Mutating a nanobody against a Dreissena polymorpha PHD-type domain-containing protein

Target sequence: MPPKKSNRNNCEDCKKEVGSDDKALVCCVCEKWHHINCQHVPMDDYKFLTKSDDSIQWYCKSCRGASQKLLKMLTLVSKRQDQLEEEVKKYTVD

Starting nanobody (both chains numbered sequentially): QVQLVESGGGSVQAGGSLRLSCAASGSTISDYPMAWFRQAPGKGREGVAVIRDGQPGFDAVKGRFTISQDNAKNTLYLQMNSLKPEDTAMYYCAAAENLNYQVPGLHEDEYDYWGQGTQVTVSS

Computed backbone of the complex, before any changes:
């Protein structure tokens, strides 16, 4: 089955095509296109990103939020792991 | 300086295919973001495909055109399939000193080096 190609260039936010004249960015995480107007990216920021190298990465609003939530979850899991390790110590002799 | 020379243009019936070549000299193309542009009569240049670090980028023609490069031959290619009369244009090879892969890379002012172009004519 051939891959589905027809929606590759659609903006994830408005679902309209990213045309050759449109200002848009592909998110480095979800790999979806977003018009800069839909993501509220100022034109000056877009122009700066256009000529930047790989050291600067753009994330869409959704992936930026998901990344923050994931980091918070990892922090909570780490704290719980520390708590379990302290409880295990209570069962060791001496 | 990068020098770019396009070839492979010609006339073809709608539904046909063509493969364009862009021979580069003076620099190694793998060091540059590369693109194909086209310009129909009375219109501005528009980008059709972009490649960077061997990876194709924005797909301006919805899977009908495939950009690729052969680093051993220092040559950029555009495979054009399912051609339509609206694809009739002068096609240009272009290279940029820098271009963020997260942008479409479809505006001519983003590119620094240009070839002379090769004509593609698609008849109905």
């Amino acid at each position: 089955m051939p891959p589905k190609k027809s929606n590759r260039n659609n903006c994830e936010d408005c679902k309209k095509e990213v045309g050759s004249d449109d200002k848009a960015l592909v998110c480095c995480v979800c790999e979806k296109w977003h018009h800069i107007n839909c993501q509220h990216v100022p034109m000056d920021d877009y122009k700066f990103l256009t000529k930047s190298d790989d050291s600067i990465q753009w994330y869409c609003k959704s992936c930026r939020g998901a990344s923050q939530k994931l980091l918070k979850m990892l922090t909570l899991v780490s704290k719980r792991q520390d708590q379990l390790e302290e409880e295990v110590k209570k069962y060791t002799v001496d | 300086q990068v020098q770019l020379v396009e070839s492979g243009g010609g006339s073809v019936q709608a539904g046909g295919s063509l493969r364009l070549s862009c021979a580069a000299s003076g620099s190694t193309i793998s060091d540059y973001p590369m693109a194909w542009f086209r310009q129909a009569p009375g219109k501005g240049r528009e980008g059709v495909a972009v490649i960077r670090d061997g990876q194709p980028g924005f797909d301006a023609v919805k899977g009908r055109f495939t950009i690729s490069q052969d680093n051993a031959k220092n040559t950029l290619y555009l495979q054009m399939n399912s051609l339509k009369p609206e694809d009739t244009a002068m096609y240009y090879c272009a290279a940029a000193e820098n271009l963020n892969y997260q942008v479409p890379g479809l505006h001519e002012d983003e590119y620094d080096y240009w070839g002379q172009g090769t004509q593609v004519t698609v008849s109905s």

All structures and binding changes here are computed by a prediction model, not measured.

1. The first mutant combines Phe58Ile in the nanobody's CDR2 with Gln102Arg in CDR3. Phe58 rests against target Asn9, Val18 and Trp33. Gln102 hydrogen-bonds to the backbone of target Val26 and Trp58 and touches Gln57. Predicted affinity is sharply diminished versus the running best, here the starting design. The model finds no reliable pose, and this pair alone cannot show which mutation is responsible.

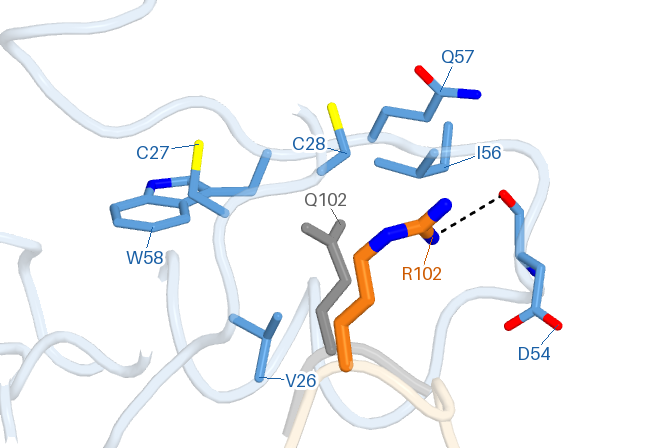
Gln102Arg near target Val26, Gln57 and Trp58, with the old side chain gray, the new one orange and target residues blue. Each close-up shows one of several predicted models, with close polar atoms joined by dashes; the description keeps to bonds found in a majority of the models.

2. Gln102Met replaces the amide that reaches the target's Val26 and Trp58 backbone. From what the model says, it likely has little effect on binding. Met keeps the main-chain bond to Val26 and lies against target Leu25, Leu49, Gln57 and Trp58. Hydrophobic contact plausibly makes up for the lost side-chain hydrogen bonds.

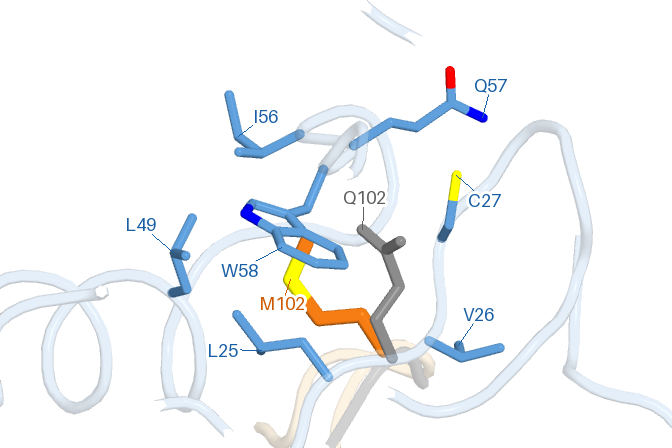
Gln102Met among target Leu25, Val26, Leu49, Gln57 and Trp58.

3. Asn98Ser shortens a CDR3 residue whose backbone bonds to target Lys51. Against the running best, predicted binding is a tie. Ser preserves that bond and adds its own to the Lys51 backbone, apparently worth little.

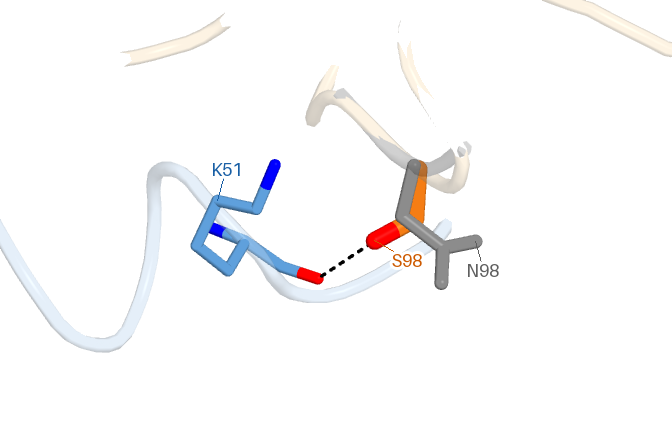
Asn98Ser beside target Lys51.

4. Leu99Lys puts a charge on a CDR3 residue that only grazes target Thr50 and Ser52. If it is made, binding is likely to be much poorer. No dependable pose emerges. The sparse contacts don't explain this, though Leu may support the loop's shape.

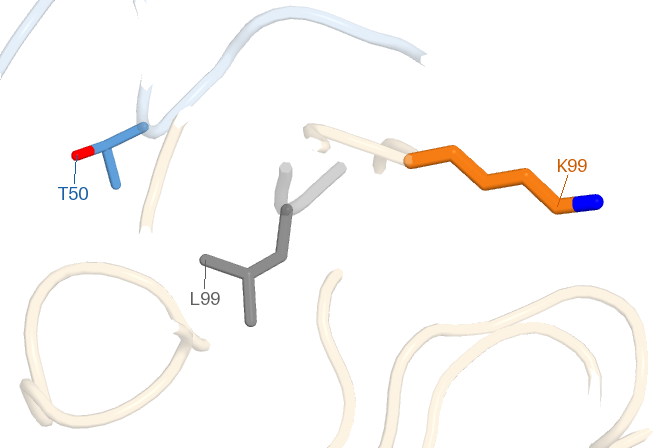
Leu99Lys near target Thr50, overlaid on the earlier design's pose.

5. Leu99Ser and Leu106Tyr come together in CDR3, where Leu99 brushes target Thr50 and Ser52 and Leu106 leans on target Ser20. With both in place, predicted binding falls. Tyr still meets Ser20, while Ser99 just skims target Asp53 and Asp54. Binder Asn98 loses its bond to target Lys51, and binder Asn100 its packing with Leu49. That suggests a disturbed loop, though either mutation could be the cause.

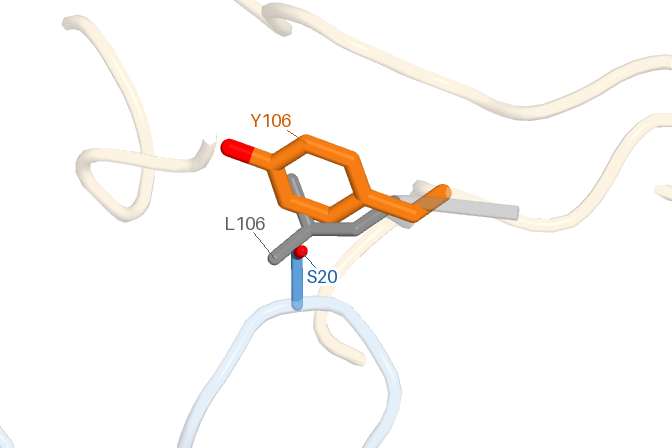
Leu106Tyr beside target Ser20.

6. Asn98Thr is paired with Pro104Lys, both in CDR3. Asn98 bonds to target Lys51, and Pro104 sits against target Ala24 and Trp33. The pair is likely a wash. Thr bonds as Ser did. Lys lies along target Val18 and Trp33 and bonds to the backbone of Gly19, Ser20 and Asp22, but binder Leu106 leaves Ser20, so gains and losses may cancel.

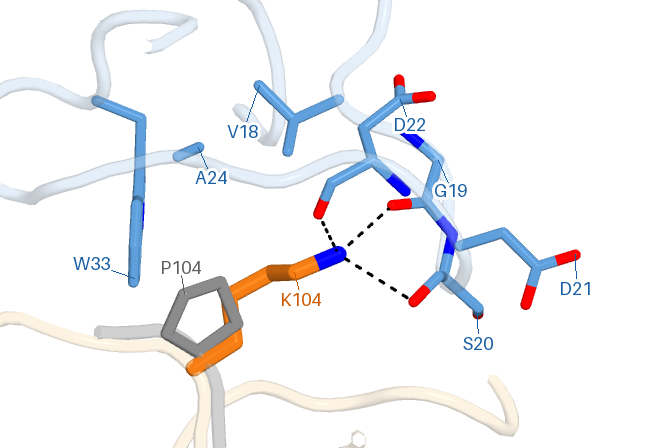
Pro104Lys with target Val18, Gly19, Ser20, Asp22 and Trp33.

7. Leu106Pro swaps the side chain resting on target Ser20 for a ring. Predicted affinity is greatly diminished versus the running best. The model cannot place the nanobody with confidence. Proline restricts the backbone and removes its NH, which this stretch of CDR3 may not tolerate.

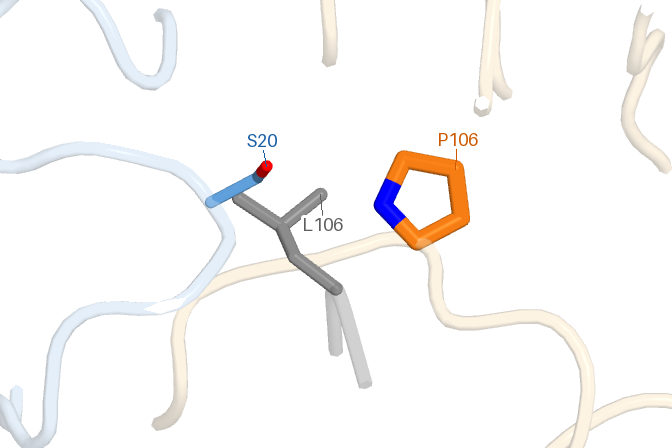
Leu106Pro next to target Ser20.

8. Asn100Leu alters a well-connected CDR3 residue. Asn100 touches target Leu49 and Thr50, its side chain bonds to Ser52 and the Leu49 backbone, and its main chain bonds to Thr50 and Ser52. According to the model, the mutation likely weakens binding severely. No trustworthy pose remains. Leu is similar in size but has no side-chain donor or acceptor, so the amide probably matters.

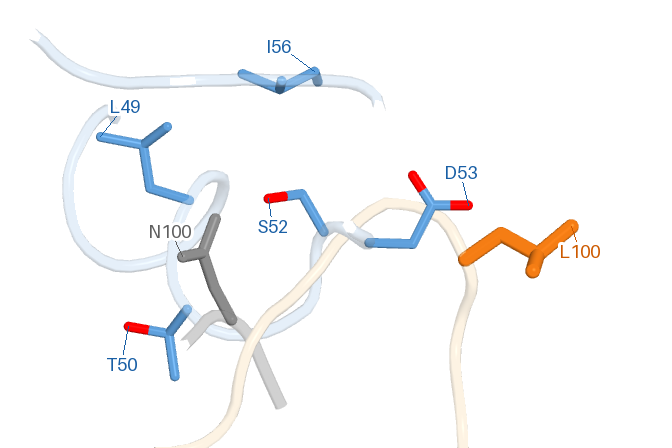
Asn100Leu near target Leu49, Thr50 and Ser52, overlaid on the earlier design's pose.

9. Leu106Ala trims the side chain touching target Ser20. Compared with the running best, modelled binding comes out even. Ala hardly reaches Ser20, while binder Phe58 trades target Val18 for Gly19 and Ser20. Leucine's bulk seems dispensable, which supports a backbone explanation for the proline result.

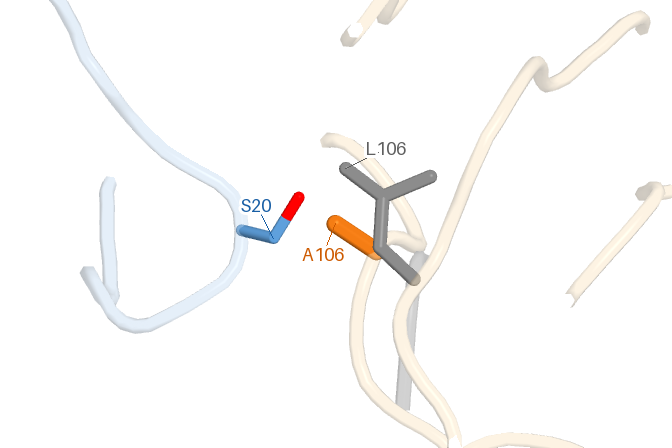
Leu106Ala beside target Ser20.

10. Phe58Ile now comes alone, replacing the ring against target Asn9, Val18 and Trp33. If it is made, binding is likely to be comparable. Ile reaches the same residues, so a nonaromatic hydrophobe seems sufficient. This points to Gln102Arg as the main problem in mutant 1, perhaps because a bulky cation fits poorly where neutral Gln and Met both sit.

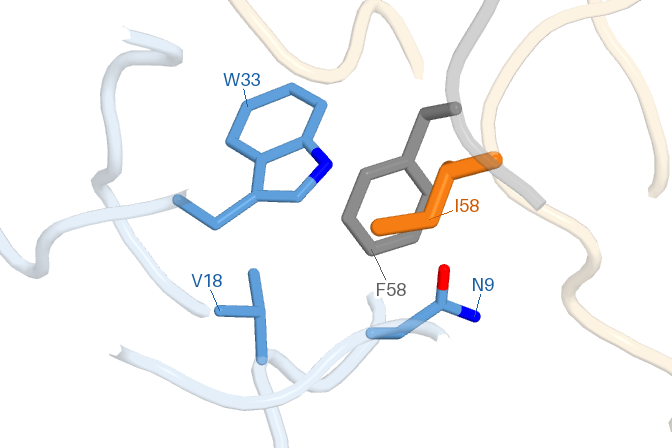
Phe58Ile with target Asn9, Val18 and Trp33.

11. Asn100Arg puts a long, charged side chain where the amide bonds to target Leu49 and Ser52. With it in place, predicted binding falls steeply. As with Leu, there is no convincing pose. Arg can donate hydrogen bonds, so the site probably needs asparagine's short reach and geometry as well as polarity.

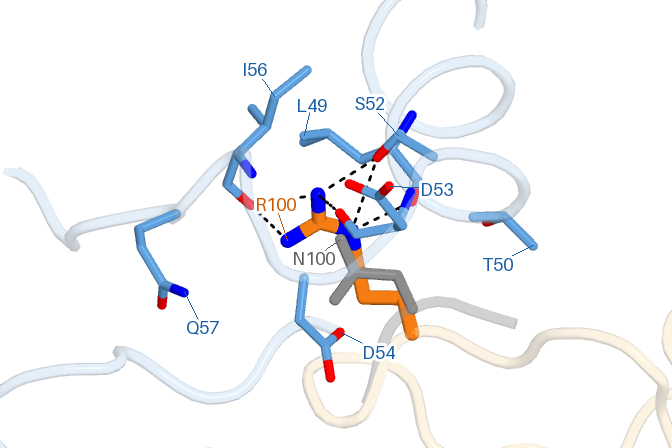
Asn100Arg near target Leu49, Ser52, Asp53 and Asp54.

12. Pro104Trp enlarges the residue lying against target Ala24 and Trp33. For predicted binding, it is about a wash. Trp keeps both partners, adds target Asn9 and Val18, and bonds to the backbone of Gly19 and Ala24. Binder Phe58, however, loses Val18 and Trp33, so the indole appears to take over surface that was already covered.

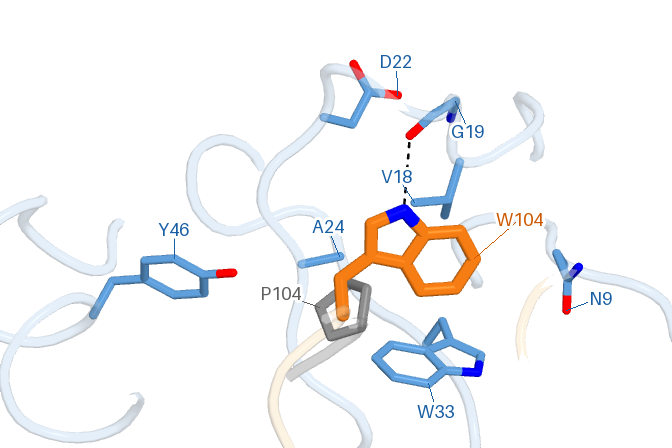
Pro104Trp among target Asn9, Val18, Gly19, Ala24 and Trp33.

13. Pro104Thr puts a small polar residue at that same spot by target Ala24 and Trp33. Predicted affinity is improved over the running best, and the mutation is carried forward. Thr touches only Trp33, but binder His107 gains a bond to the target's Asp22 backbone. Lys and Trp also removed the proline without a gain, so Thr may help by letting the loop settle without crowding its neighbors.

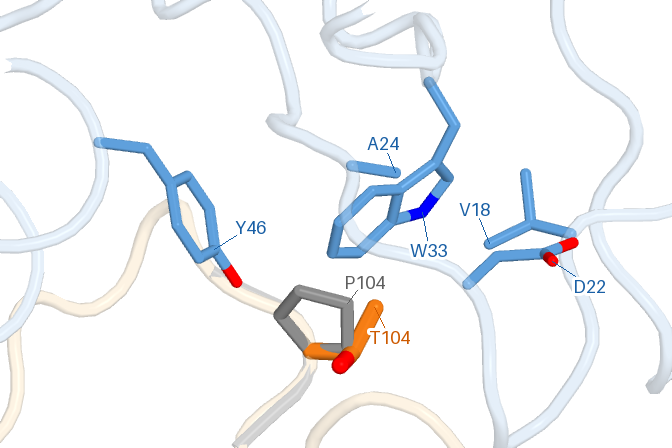
Pro104Thr near target Asp22, Ala24 and Trp33.

14. On the Thr104 design, Leu106Thr adds a hydroxyl where Leu simply rests on target Ser20. From what the model says, it likely enhances binding, and it joins the running best. Thr keeps the contact and hydrogen-bonds to the Ser20 backbone. A short hydroxyl side chain seems suited to this polar loop, since Leu and Ala cannot make that bond and Tyr did not.

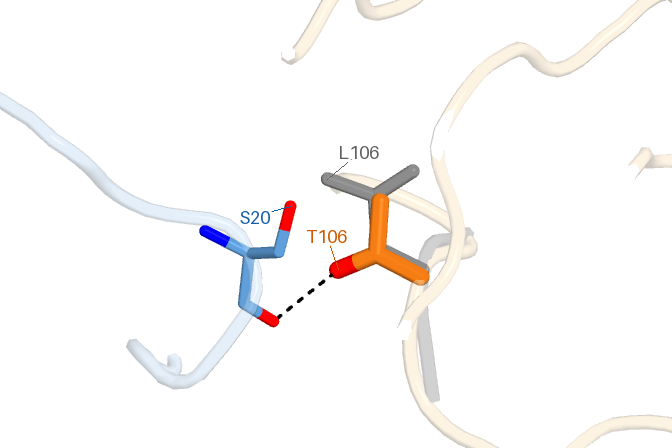
Leu106Thr beside target Ser20.

15. Ala96Arg lengthens a CDR3 residue that scarcely contacts target Lys51. In predicted binding, the running best has a large advantage. Arg bonds to the target's Thr50 backbone, but the pose shifts. Binder Arg52 loses its salt bridge to target Asp54, and binder Phe58 leaves Asn9. Making room for Arg probably costs more than the new bond returns.

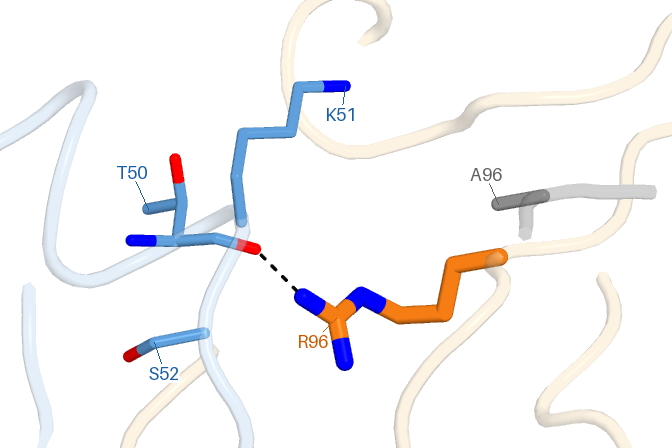
Ala96Arg near target Thr50, Lys51 and Ser52.

16. Arg52Lys and Gly57Leu both sit in CDR2. Arg52 forms the salt bridge with target Asp54, while Gly57 has no lasting target contact. If both are made, binding is likely to be better, so they are kept. Lys holds the bridge, and Leu lightly touches target Trp33. Binder Asn100 switches a bond from the target's Leu49 backbone to that of Asp53, and the binder's Tyr101 backbone bonds to target Asp54, although binder Asp112 loses a salt bridge to target Lys51. A closer fit around Asp54 may explain the gain, but neither mutation can be credited alone.

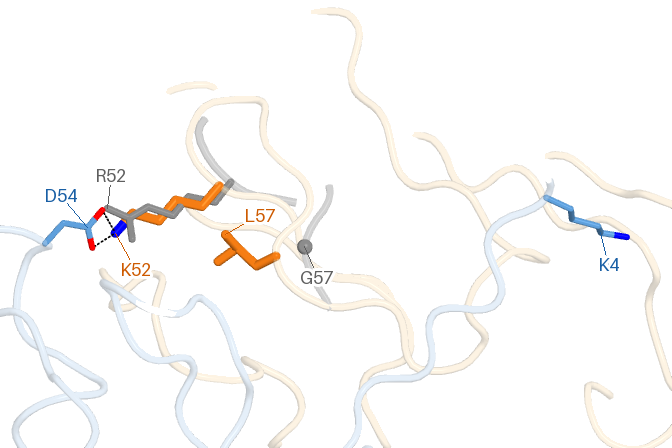
Arg52Lys and Gly57Leu, shown with target Lys4 and Asp54.

17. Val103Leu extends a CDR3 side chain nestled against Tyr46 and Thr50 in a target helix. With it in place, predicted binding falls, and Val stays. Leu keeps both partners, but binder Asn98 loses its backbone bond to target Lys51, Asn100 its packing with target Leu49, and framework Lys62 its contact with target Asn7. The longer side chain may nudge the nanobody out of position.

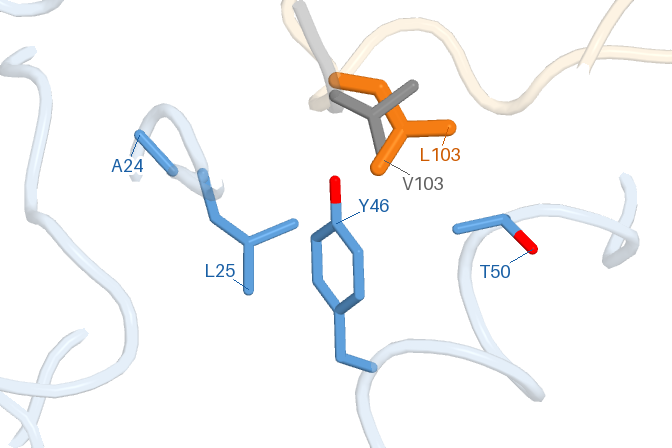
Val103Leu near target Tyr46 and Thr50.

The best design overall is mutant 16, carrying Arg52Lys, Gly57Leu, Pro104Thr and Leu106Thr. It has a confidently modelled interface and is predicted to bind far better than the start.

Final sequence: QVQLVESGGGSVQAGGSLRLSCAASGSTISDYPMAWFRQAPGKGREGVAVIKDGQPLFDAVKGRFTISQDNAKNTLYLQMNSLKPEDTAMYYCAAAENLNYQVTGTHEDEYDYWGQGTQVTVSS

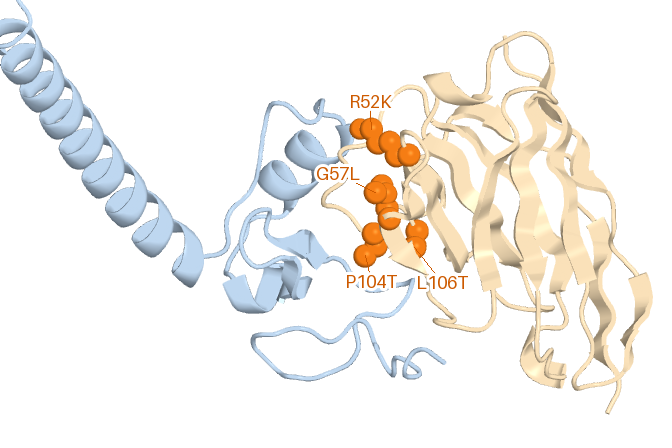
The final complex, with the target pale blue, the binder pale orange and side chains that differ from the start as orange spheres.

So what does this target want? The predictions favor an interface carried mainly by CDR3. Keep Asn at binder position 100, by target Leu49 to Asp53. Position 102 takes neutral Gln or Met, with its main chain bonded to target Val26, and 103 prefers compact Val against target Tyr46 and Thr50. Thr is favored both at 104, on target Trp33, and at 106, where it bonds to the target's Ser20 backbone. Position 98 accepts Asn or Ser, and probably Thr.

In CDR2, the favored design has a cation at 52 facing target Asp54, with Lys52 and Leu57 supported only as a pair. Phe or Ile at 58 covers target Val18 and Trp33.

The predictions argue against Arg at binder position 96, Lys at 99, Leu or Arg at 100, Leu at 103, Pro at 106 and probably Arg at 102. Leu99 is safest left alone despite its slight contact. Extra bulk brings no predicted gain when its new contacts come at the expense of a neighbor's.